Antibody Fv designs against the bacterial UPF0235 protein HZ993_11205

Target, UPF0235 protein HZ993_11205: MTPSRPRNATGDTFFAWDGDTLVVNILGKPAASKDAIGKPMGTQLKVSVTAAPKDGKATDHMVRFLAPLFGVAVADIEVVFGQESIHKQLRIKAPKKLPAVFSV

Starting Fv: VH: QVQLQQSAAELARPGASVKMSCKASGYTFSFSKMHWVKQRPGQGLEWIGYIFASYDVAEYNQNFKDKTTLTADKSSSTAYMQLNSLTSEDSAVYYCARDRGRFRLDYWGQGTLVTVSA VL: DIVLTQSPASLAVSLGQRATISCRASESLIKKGKNYLNWFQQTPGQPPKLLIYGASKLASGVPARFSGSGSGTDFSLNIHPMEEDDTAMYFCQQGVKSPVTFGGGTKLEIK

In silico complex, binder last:
Amino acid sequence: MTPSRPRNATGDTFFAWDGDTLVVNILGKPAASKDAIGKPMGTQLKVSVTAAPKDGKATDHMVRFLAPLFGVAVADIEVVFGQESIHKQLRIKAPKKLPAVFSV
Amino acid sequence: QVQLQQSAAELARPGASVKMSCKASGYTFSFSKMHWVKQRPGQGLEWIGYIFASYDVAEYNQNFKDKTTLTADKSSSTAYMQLNSLTSEDSAVYYCARDRGRFRLDYWGQGTLVTVSA
Amino acid sequence: DIVLTQSPASLAVSLGQRATISCRASESLIKKGKNYLNWFQQTPGQPPKLLIYGASKLASGVPARFSGSGSGTDFSLNIHPMEEDDTAMYFCQQGVKSPVTFGGGTKLEIK
């Protein structure tokens, strides 16, 4: 079988801006002891939530946890992929605040 | 502003291979899937597959799995598609298109014409 | 694979009048309460341009005379009023199930 998964030369960043929209690669940690934004892990930002990994419900919980931290409504956060996966990408429209990990 | 600049038209013989490029600018290349779409003269659009550089993932339409290879170079913000074992059925315009998410193809390259003739 | 059937294949409409193009899917395009049906315009010699996403939402920079409607398996693109620049091929596209598929296209012309 030939792999169809080319390797990228670098993977240093976990976020990018698309206009005023923040695009974030997330490594989800469900069933954690608390909701928290963790450290960058390569090209992904670790985010822990207390919700169990069940039918995308941990992702819904994560979005609710993150919204106030970025000063946006839940509706301003789009799950681009990974609703039912620990590997996710979120689009956060016009964030009014940024957690300290985004200070670059 | 988002731009997708594709490589020049290709003339090829049956049985040969060609590799075309799609250079992205105006956004973070690796954070969006790059799709490839075939359009034969007088025919509709046919989805080939995509590459998602952030996760080193490609997905193929089964009809193209043995025909095509999708790769990307993050350092040059360029996606590539190689067509193998060319036949006259491969003569078409090939487009790259950026996926804004959930298969919303919001920006397209200008297309690369491939002509296969004996 | 999901088959998208467009009708009519060709349509001529007078300036200022309404053009309506239909797209029928072989299975539902709803996933988690959202329709995954998009519409594209393609003028000769140009790549496709996204007009409508999610069945009814206008893409950035698209004039309000374009509108989309429908749900599940039956969708329509409306253009009102018809303008000269609207002469093009129009394609519907689904993104609910791999492989991504497109309708066969509708050629729209000024009468």

The site lay mainly on the target's β-strands and nearby loops. At the start, H:Phe31 rested against Thr13 through Ala16, Val23 and Asn25, while H:Phe52 and H:Tyr55 met Phe81, and H:Arg100 lay beside Arg91. H: and L: mark the antibody's heavy and light chains, each numbered sequentially, and target residues have no prefix.

All structures and changes in binding were computed, not measured. Each design was made from and compared with the reference, meaning the best design up to that point, and its replacements were kept only if it became the new reference.

1. H:I51M with H:A53P left predicted binding essentially unchanged. Neither CDR-H2 position made a persistent target contact before or after, so the longer methionine and more rigid proline seem simply to have been tolerated. The starting Fv remained the reference.

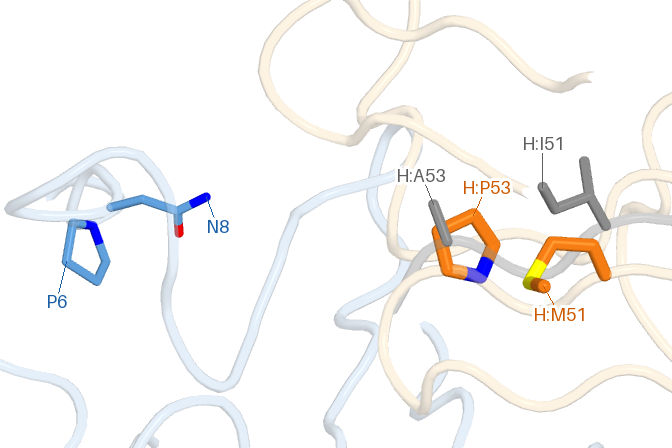
H:I51M and H:A53P with target Pro6 and Asn8, showing old side chains in gray, new ones in orange and target residues in blue. Here and below, any dashes link polar atoms that lie close in one sampled model; only those that persist from model to model count as bonds in the text.

2. With H:I51S and H:R100Q, computed binding went up. In CDR-H3, H:Arg100 had pressed against the like-charged Arg91, whereas the neutral glutamine hydrogen-bonded to Asp18. H:Tyr55 also gained contact with Gln44 and lost its hydrogen bond to Asn25. Relief of charge repulsion may have helped, but an indirect effect of position 51, still out of contact, could not be excluded. This design became the reference.

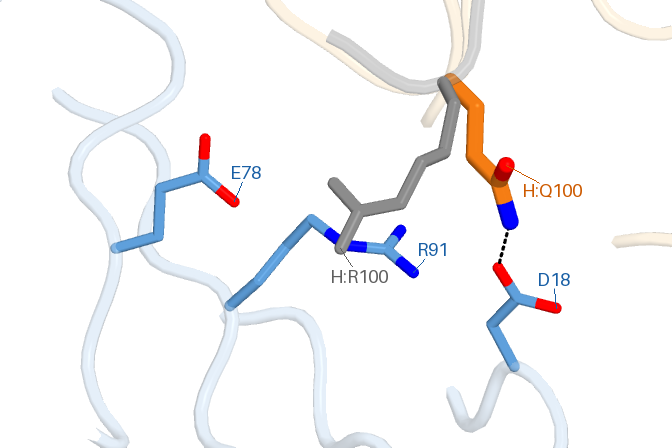
H:R100Q with target Asp18, Glu78 and Arg91.

3. H:Y50T, H:Y55T and H:R102K sharply reduced predicted binding, and the complex could not be modelled reliably. H:Tyr50 had only grazed Phe81, and H:Arg102 had leaned on Val80. H:Tyr55 had covered Asn25, Gln44, Phe81 and His87, with hydrogen bonds to Gln44 and the Lys88 backbone. Threonine's short reach there was a plausible cause, though not an isolated one.

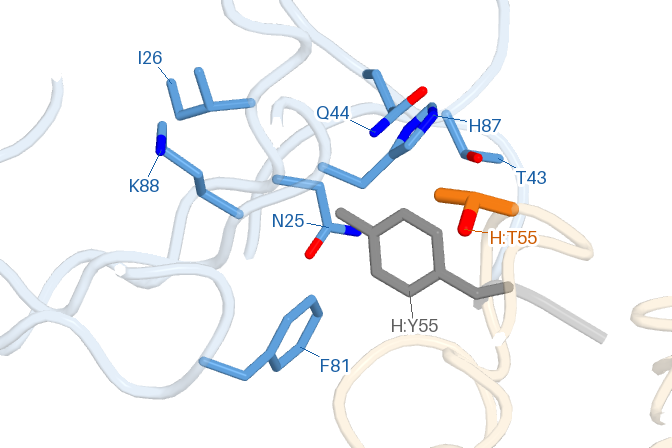
H:Y55T with target Asn25, Gln44, Phe81, His87 and Lys88.

4. H:F31P and H:Y50L were predicted to weaken binding greatly, leaving the Fv without a convincing placement. In CDR-H1, H:Phe31 had lain against Phe14, Phe15, Ala16, Val23 and Asn25, its backbone hydrogen-bonded to Gln89. Proline lacks both the aromatic ring and a backbone NH, so it probably suited this patch poorly. Leucine in place of the peripheral H:Tyr50 may have added to the loss.

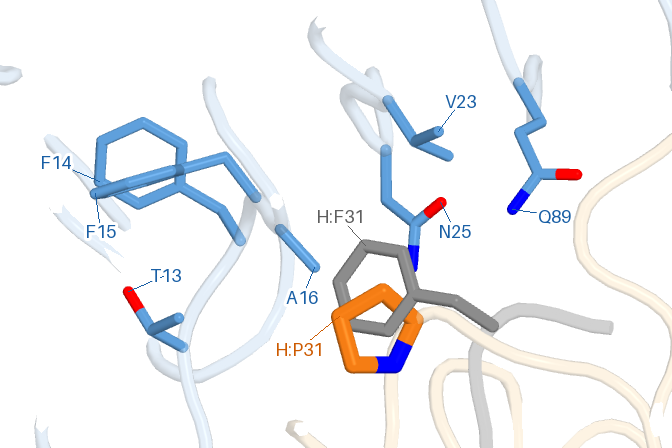
H:F31P with target Phe14, Phe15, Ala16, Val23, Asn25 and Gln89.

5. Predicted affinity decreased with H:Y50N alone. The tyrosine's glancing contact with Phe81 disappeared, and asparagine offered no lasting substitute. So small a contact hardly explained the result; the ring may also have supported neighbouring binder side chains.

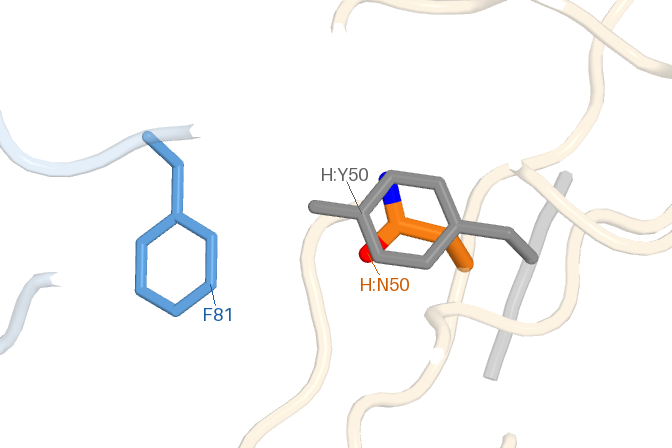
H:Y50N with target Phe81.

6. Combining H:A53P, H:Q100R and L:K31L greatly improved predicted binding. Where glutamine had hydrogen-bonded to Asp18, the restored arginine formed a salt bridge, and its backbone hydrogen-bonded to Arg91 despite the nearby like charges. H:53 and L:31 stayed out of contact, but in CDR-L1, L:Lys34 gained a hydrogen bond to the Ala75 backbone and L:Tyr36 another to Glu78. The starting arginine had lacked this salt bridge, suggesting that the other replacements had altered how the loops sat. No single one could be credited, and all three entered the new reference.

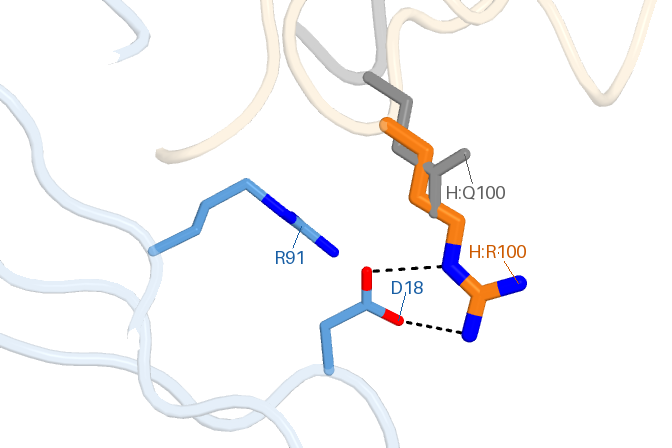
H:Q100R with target Asp18 and Arg91.

7. Computed binding fell steeply with H:T28W, H:F31Y and H:F52G, and no dependable complex emerged. H:Thr28 had touched Ala16, H:Phe31 had occupied the patch around Phe15 and Val23, and H:Phe52 had met Phe81 and Gln89. Added bulk at 28, a hydroxyl on a largely nonpolar patch at 31, or loss of the ring at 52 could each have been responsible.

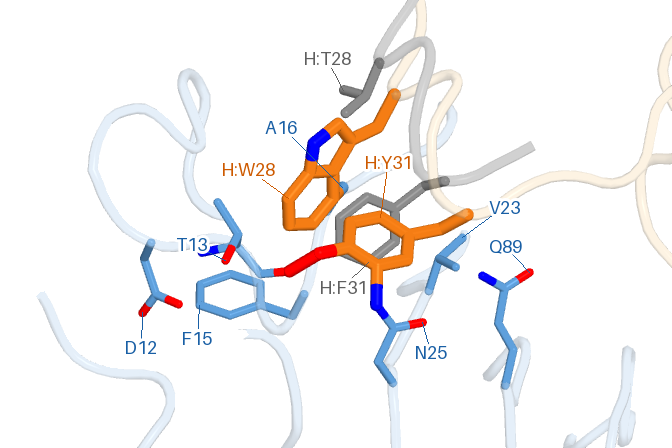
H:F31Y and H:T28W with target Thr13, Phe15, Ala16, Val23 and Asn25.

8. H:F52Y with H:R100S lowered predicted affinity markedly and left the binding mode unresolved. Serine could not reproduce the arginine's salt bridge to Asp18, while tyrosine added a hydroxyl to the ring that had lain against Phe81 and Gln89. Their separate effects were unknown.

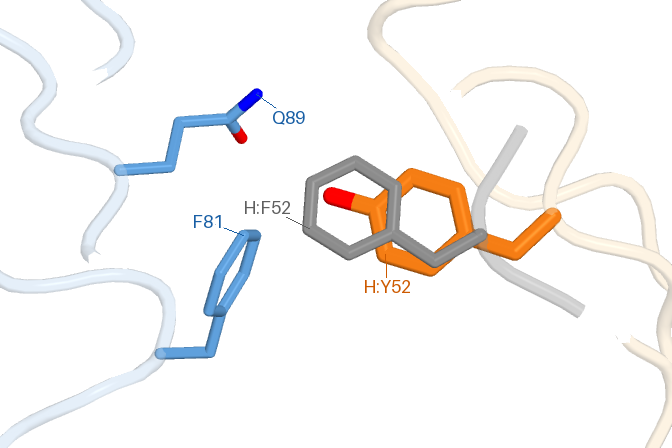
H:F52Y with target Phe81 and Gln89.

9. For H:Y50N together with H:F52P, predicted binding was much reduced, with no trustworthy model of the complex. Both replacements removed aromatic rings from beside Phe81. H:Y50N had already been unfavorable in an earlier reference, and the larger drop here suggested a further cost from the proline.

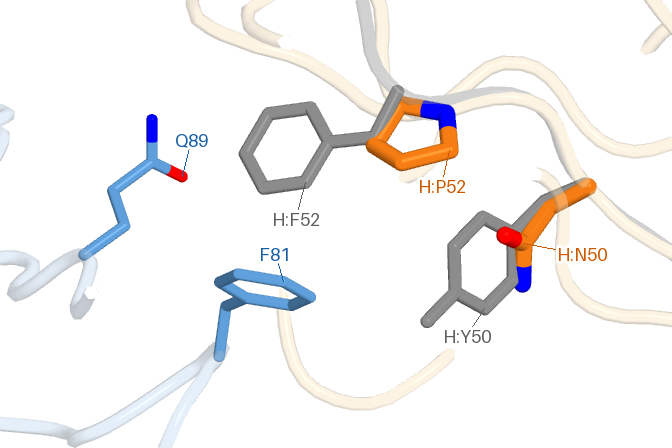
H:F52P and H:Y50N, overlaid on the reference's pose, with target Phe81 and Gln89.

10. H:F52P and H:Y55F brought a large decrease in predicted affinity. Proline still touched Phe81 but no longer Gln89. Phenylalanine kept most of the tyrosine's packing but lost the hydrogen bonds to Gln44 and the Lys88 backbone, as expected without a hydroxyl. Hydrogen bonds from H:Phe31 to Gln89 and from H:Lys33 to the Val80 backbone also went, suggesting that the disturbance spread into CDR-H1.

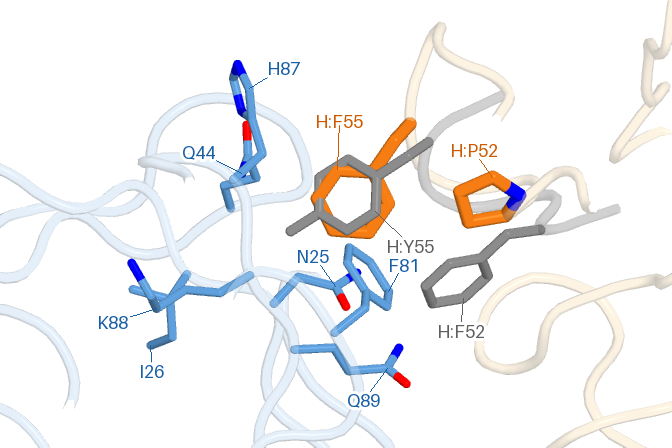
H:Y55F and H:F52P with target Asn25, Gln44, Phe81, His87, Lys88 and Gln89.

11. With H:F31I and L:Y36H, computed binding went down substantially. Isoleucine held much of the same patch and the backbone bond to Gln89, but lost Thr13 and Phe14. The shorter histidine only brushed Glu78, to which tyrosine had hydrogen-bonded. H:Lys33 and H:Tyr55 lost their bonds to Val80 and Gln44, and new contacts with Asp12 and Thr43 apparently did not compensate.

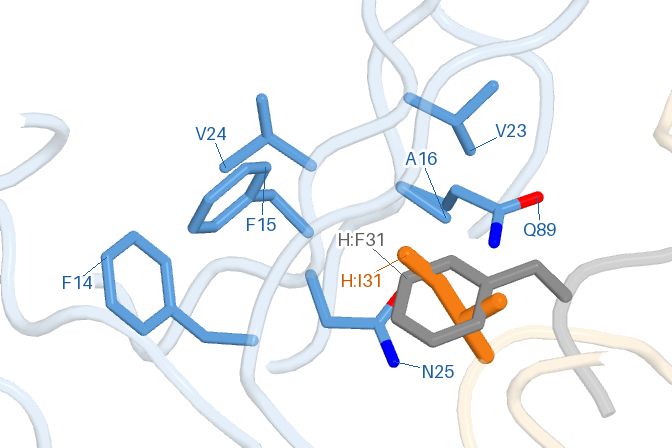
H:F31I with target Phe14, Phe15, Ala16, Val23, Asn25 and Gln89.

12. H:D106A was predicted to strengthen binding. Neither residue at this CDR-H3 position engaged the target, yet H:Arg98 gained a salt bridge to Asp18, and H:Arg102 settled against Glu78 and Val80. An arginine and an aspartate often pair at the base of this loop, so removing the acid may have freed H:Arg98 for the target. This design became the reference.

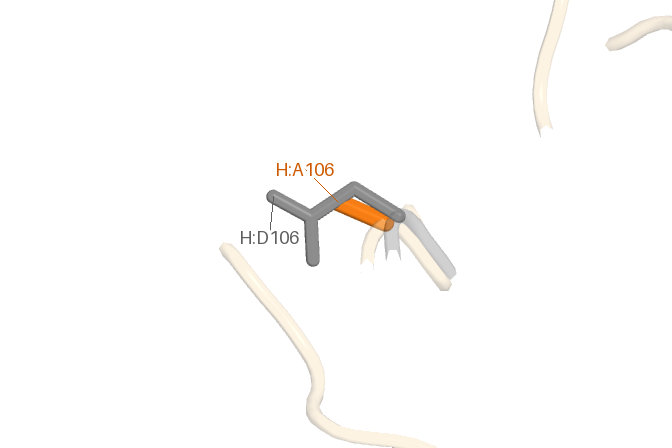
H:D106A, with no target residue near enough to be drawn.

13. Predicted binding was strongly reduced by H:T28E, H:Y55L and H:R100F. Glutamate kept Ala16 but lost Ala9. Leucine retained Asn25, Gln44 and Phe81, but gave up His87, Lys88 and the tyrosine's hydrogen bonds. Phenylalanine scarcely reached Asp18 or Arg91, and the arginine's salt bridge was gone. The lost polar contacts at 55 and 100 seemed the likeliest causes.

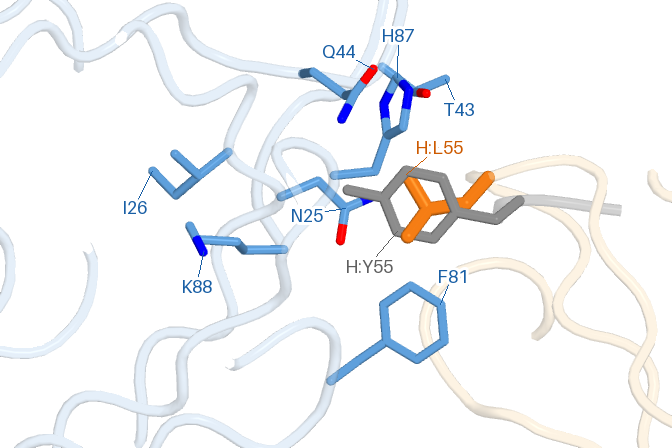
H:Y55L with target Asn25, Gln44, Phe81, His87 and Lys88.

14. H:R100Y by itself made computed binding drop sharply. Tyrosine lay against Asp18 without the salt bridge or the backbone bond to Arg91, and H:Arg102 and L:Tyr36 lost packing around Glu78. In this setting, pairing with Asp18 appeared to be worth more than escaping the repulsion from Arg91.

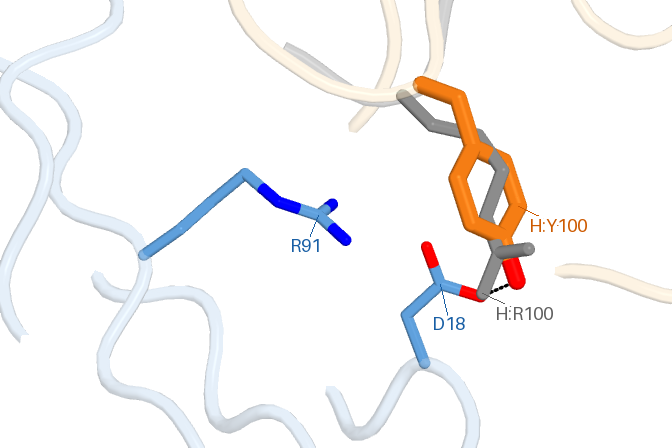
H:R100Y with target Asp18 and Arg91.

15. After H:T28N, predicted affinity was about the same. Asparagine kept the contact with Ala16 and lost that with Ala9, which therefore seemed to matter little. The reference kept its threonine.

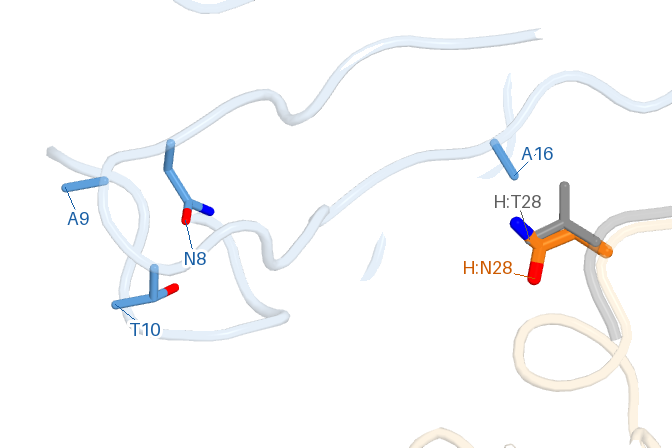
H:T28N with target Asn8, Ala9, Thr10 and Ala16.

16. H:S30K, H:Y55G and H:R104K were predicted to weaken binding severely, and the Fv's position became uncertain. H:Ser30 had only skimmed Gly11, and lysine preserved the positive charge that H:Arg104 had held near Arg91. Glycine removed the whole side chain bridging Gln44, Phe81 and Lys88, making it the leading suspect, though unproven.

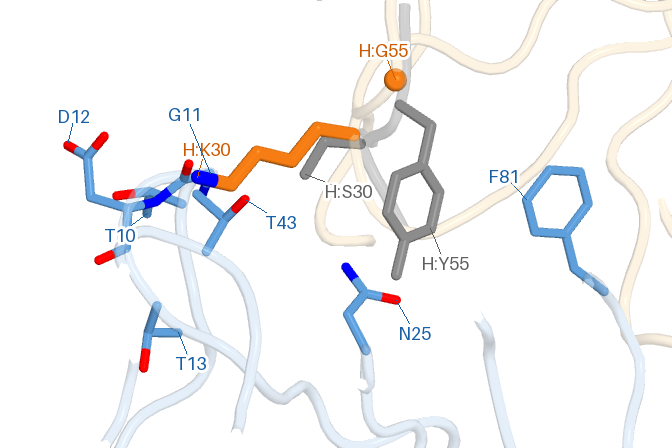
H:Y55G and H:S30K, overlaid on the reference's pose, with target Gly11, Asn25, Thr43 and Phe81.

Design 12 was the best overall, with a confidently modelled interface and predicted binding far above the start. It carried H:I51S, H:A53P, H:D106A and L:K31L, none in steady contact with the target, while position H:100 had returned to arginine.

Final Fv: VH: QVQLQQSAAELARPGASVKMSCKASGYTFSFSKMHWVKQRPGQGLEWIGYSFPSYDVAEYNQNFKDKTTLTADKSSSTAYMQLNSLTSEDSAVYYCARDRGRFRLAYWGQGTLVTVSA VL: DIVLTQSPASLAVSLGQRATISCRASESLILKGKNYLNWFQQTPGQPPKLLIYGASKLASGVPARFSGSGSGTDFSLNIHPMEEDDTAMYFCQQGVKSPVTFGGGTKLEIK

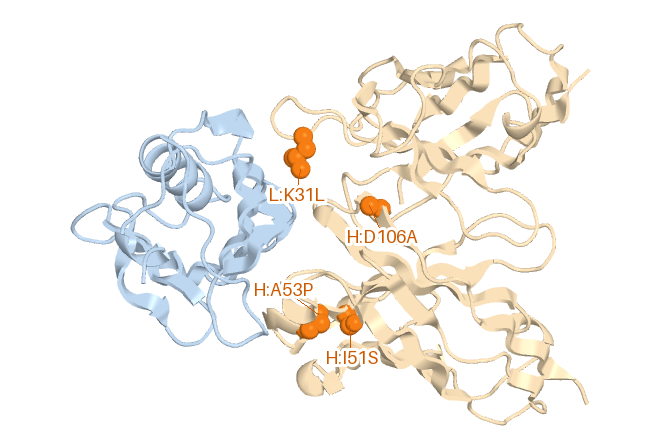
The final complex, with the target in pale blue, the Fv in pale orange and side chains differing from the start as orange spheres.

Against this target, the predictions favored an aromatic heavy-chain core: phenylalanine at H:31 on the Phe15, Ala16 and Val23 patch, phenylalanine at H:52 against Phe81, and tyrosine at H:55 bonding to Gln44 and the Lys88 backbone. That evidence came from combined replacements, whereas single ones supported tyrosine at H:50, arginine at H:100 and alanine over aspartate at H:106. Asp18 was best served by H:Arg98 and H:Arg100 together, with L:Tyr36 bonding to Glu78 and L:Lys32 pairing with Asp60. H:28 accepted either threonine or asparagine. The predictions argued against shrinking the aromatic side chains, dropping the H:55 hydroxyl, or trading H:Arg100 for an aromatic residue merely because Arg91 lay close by.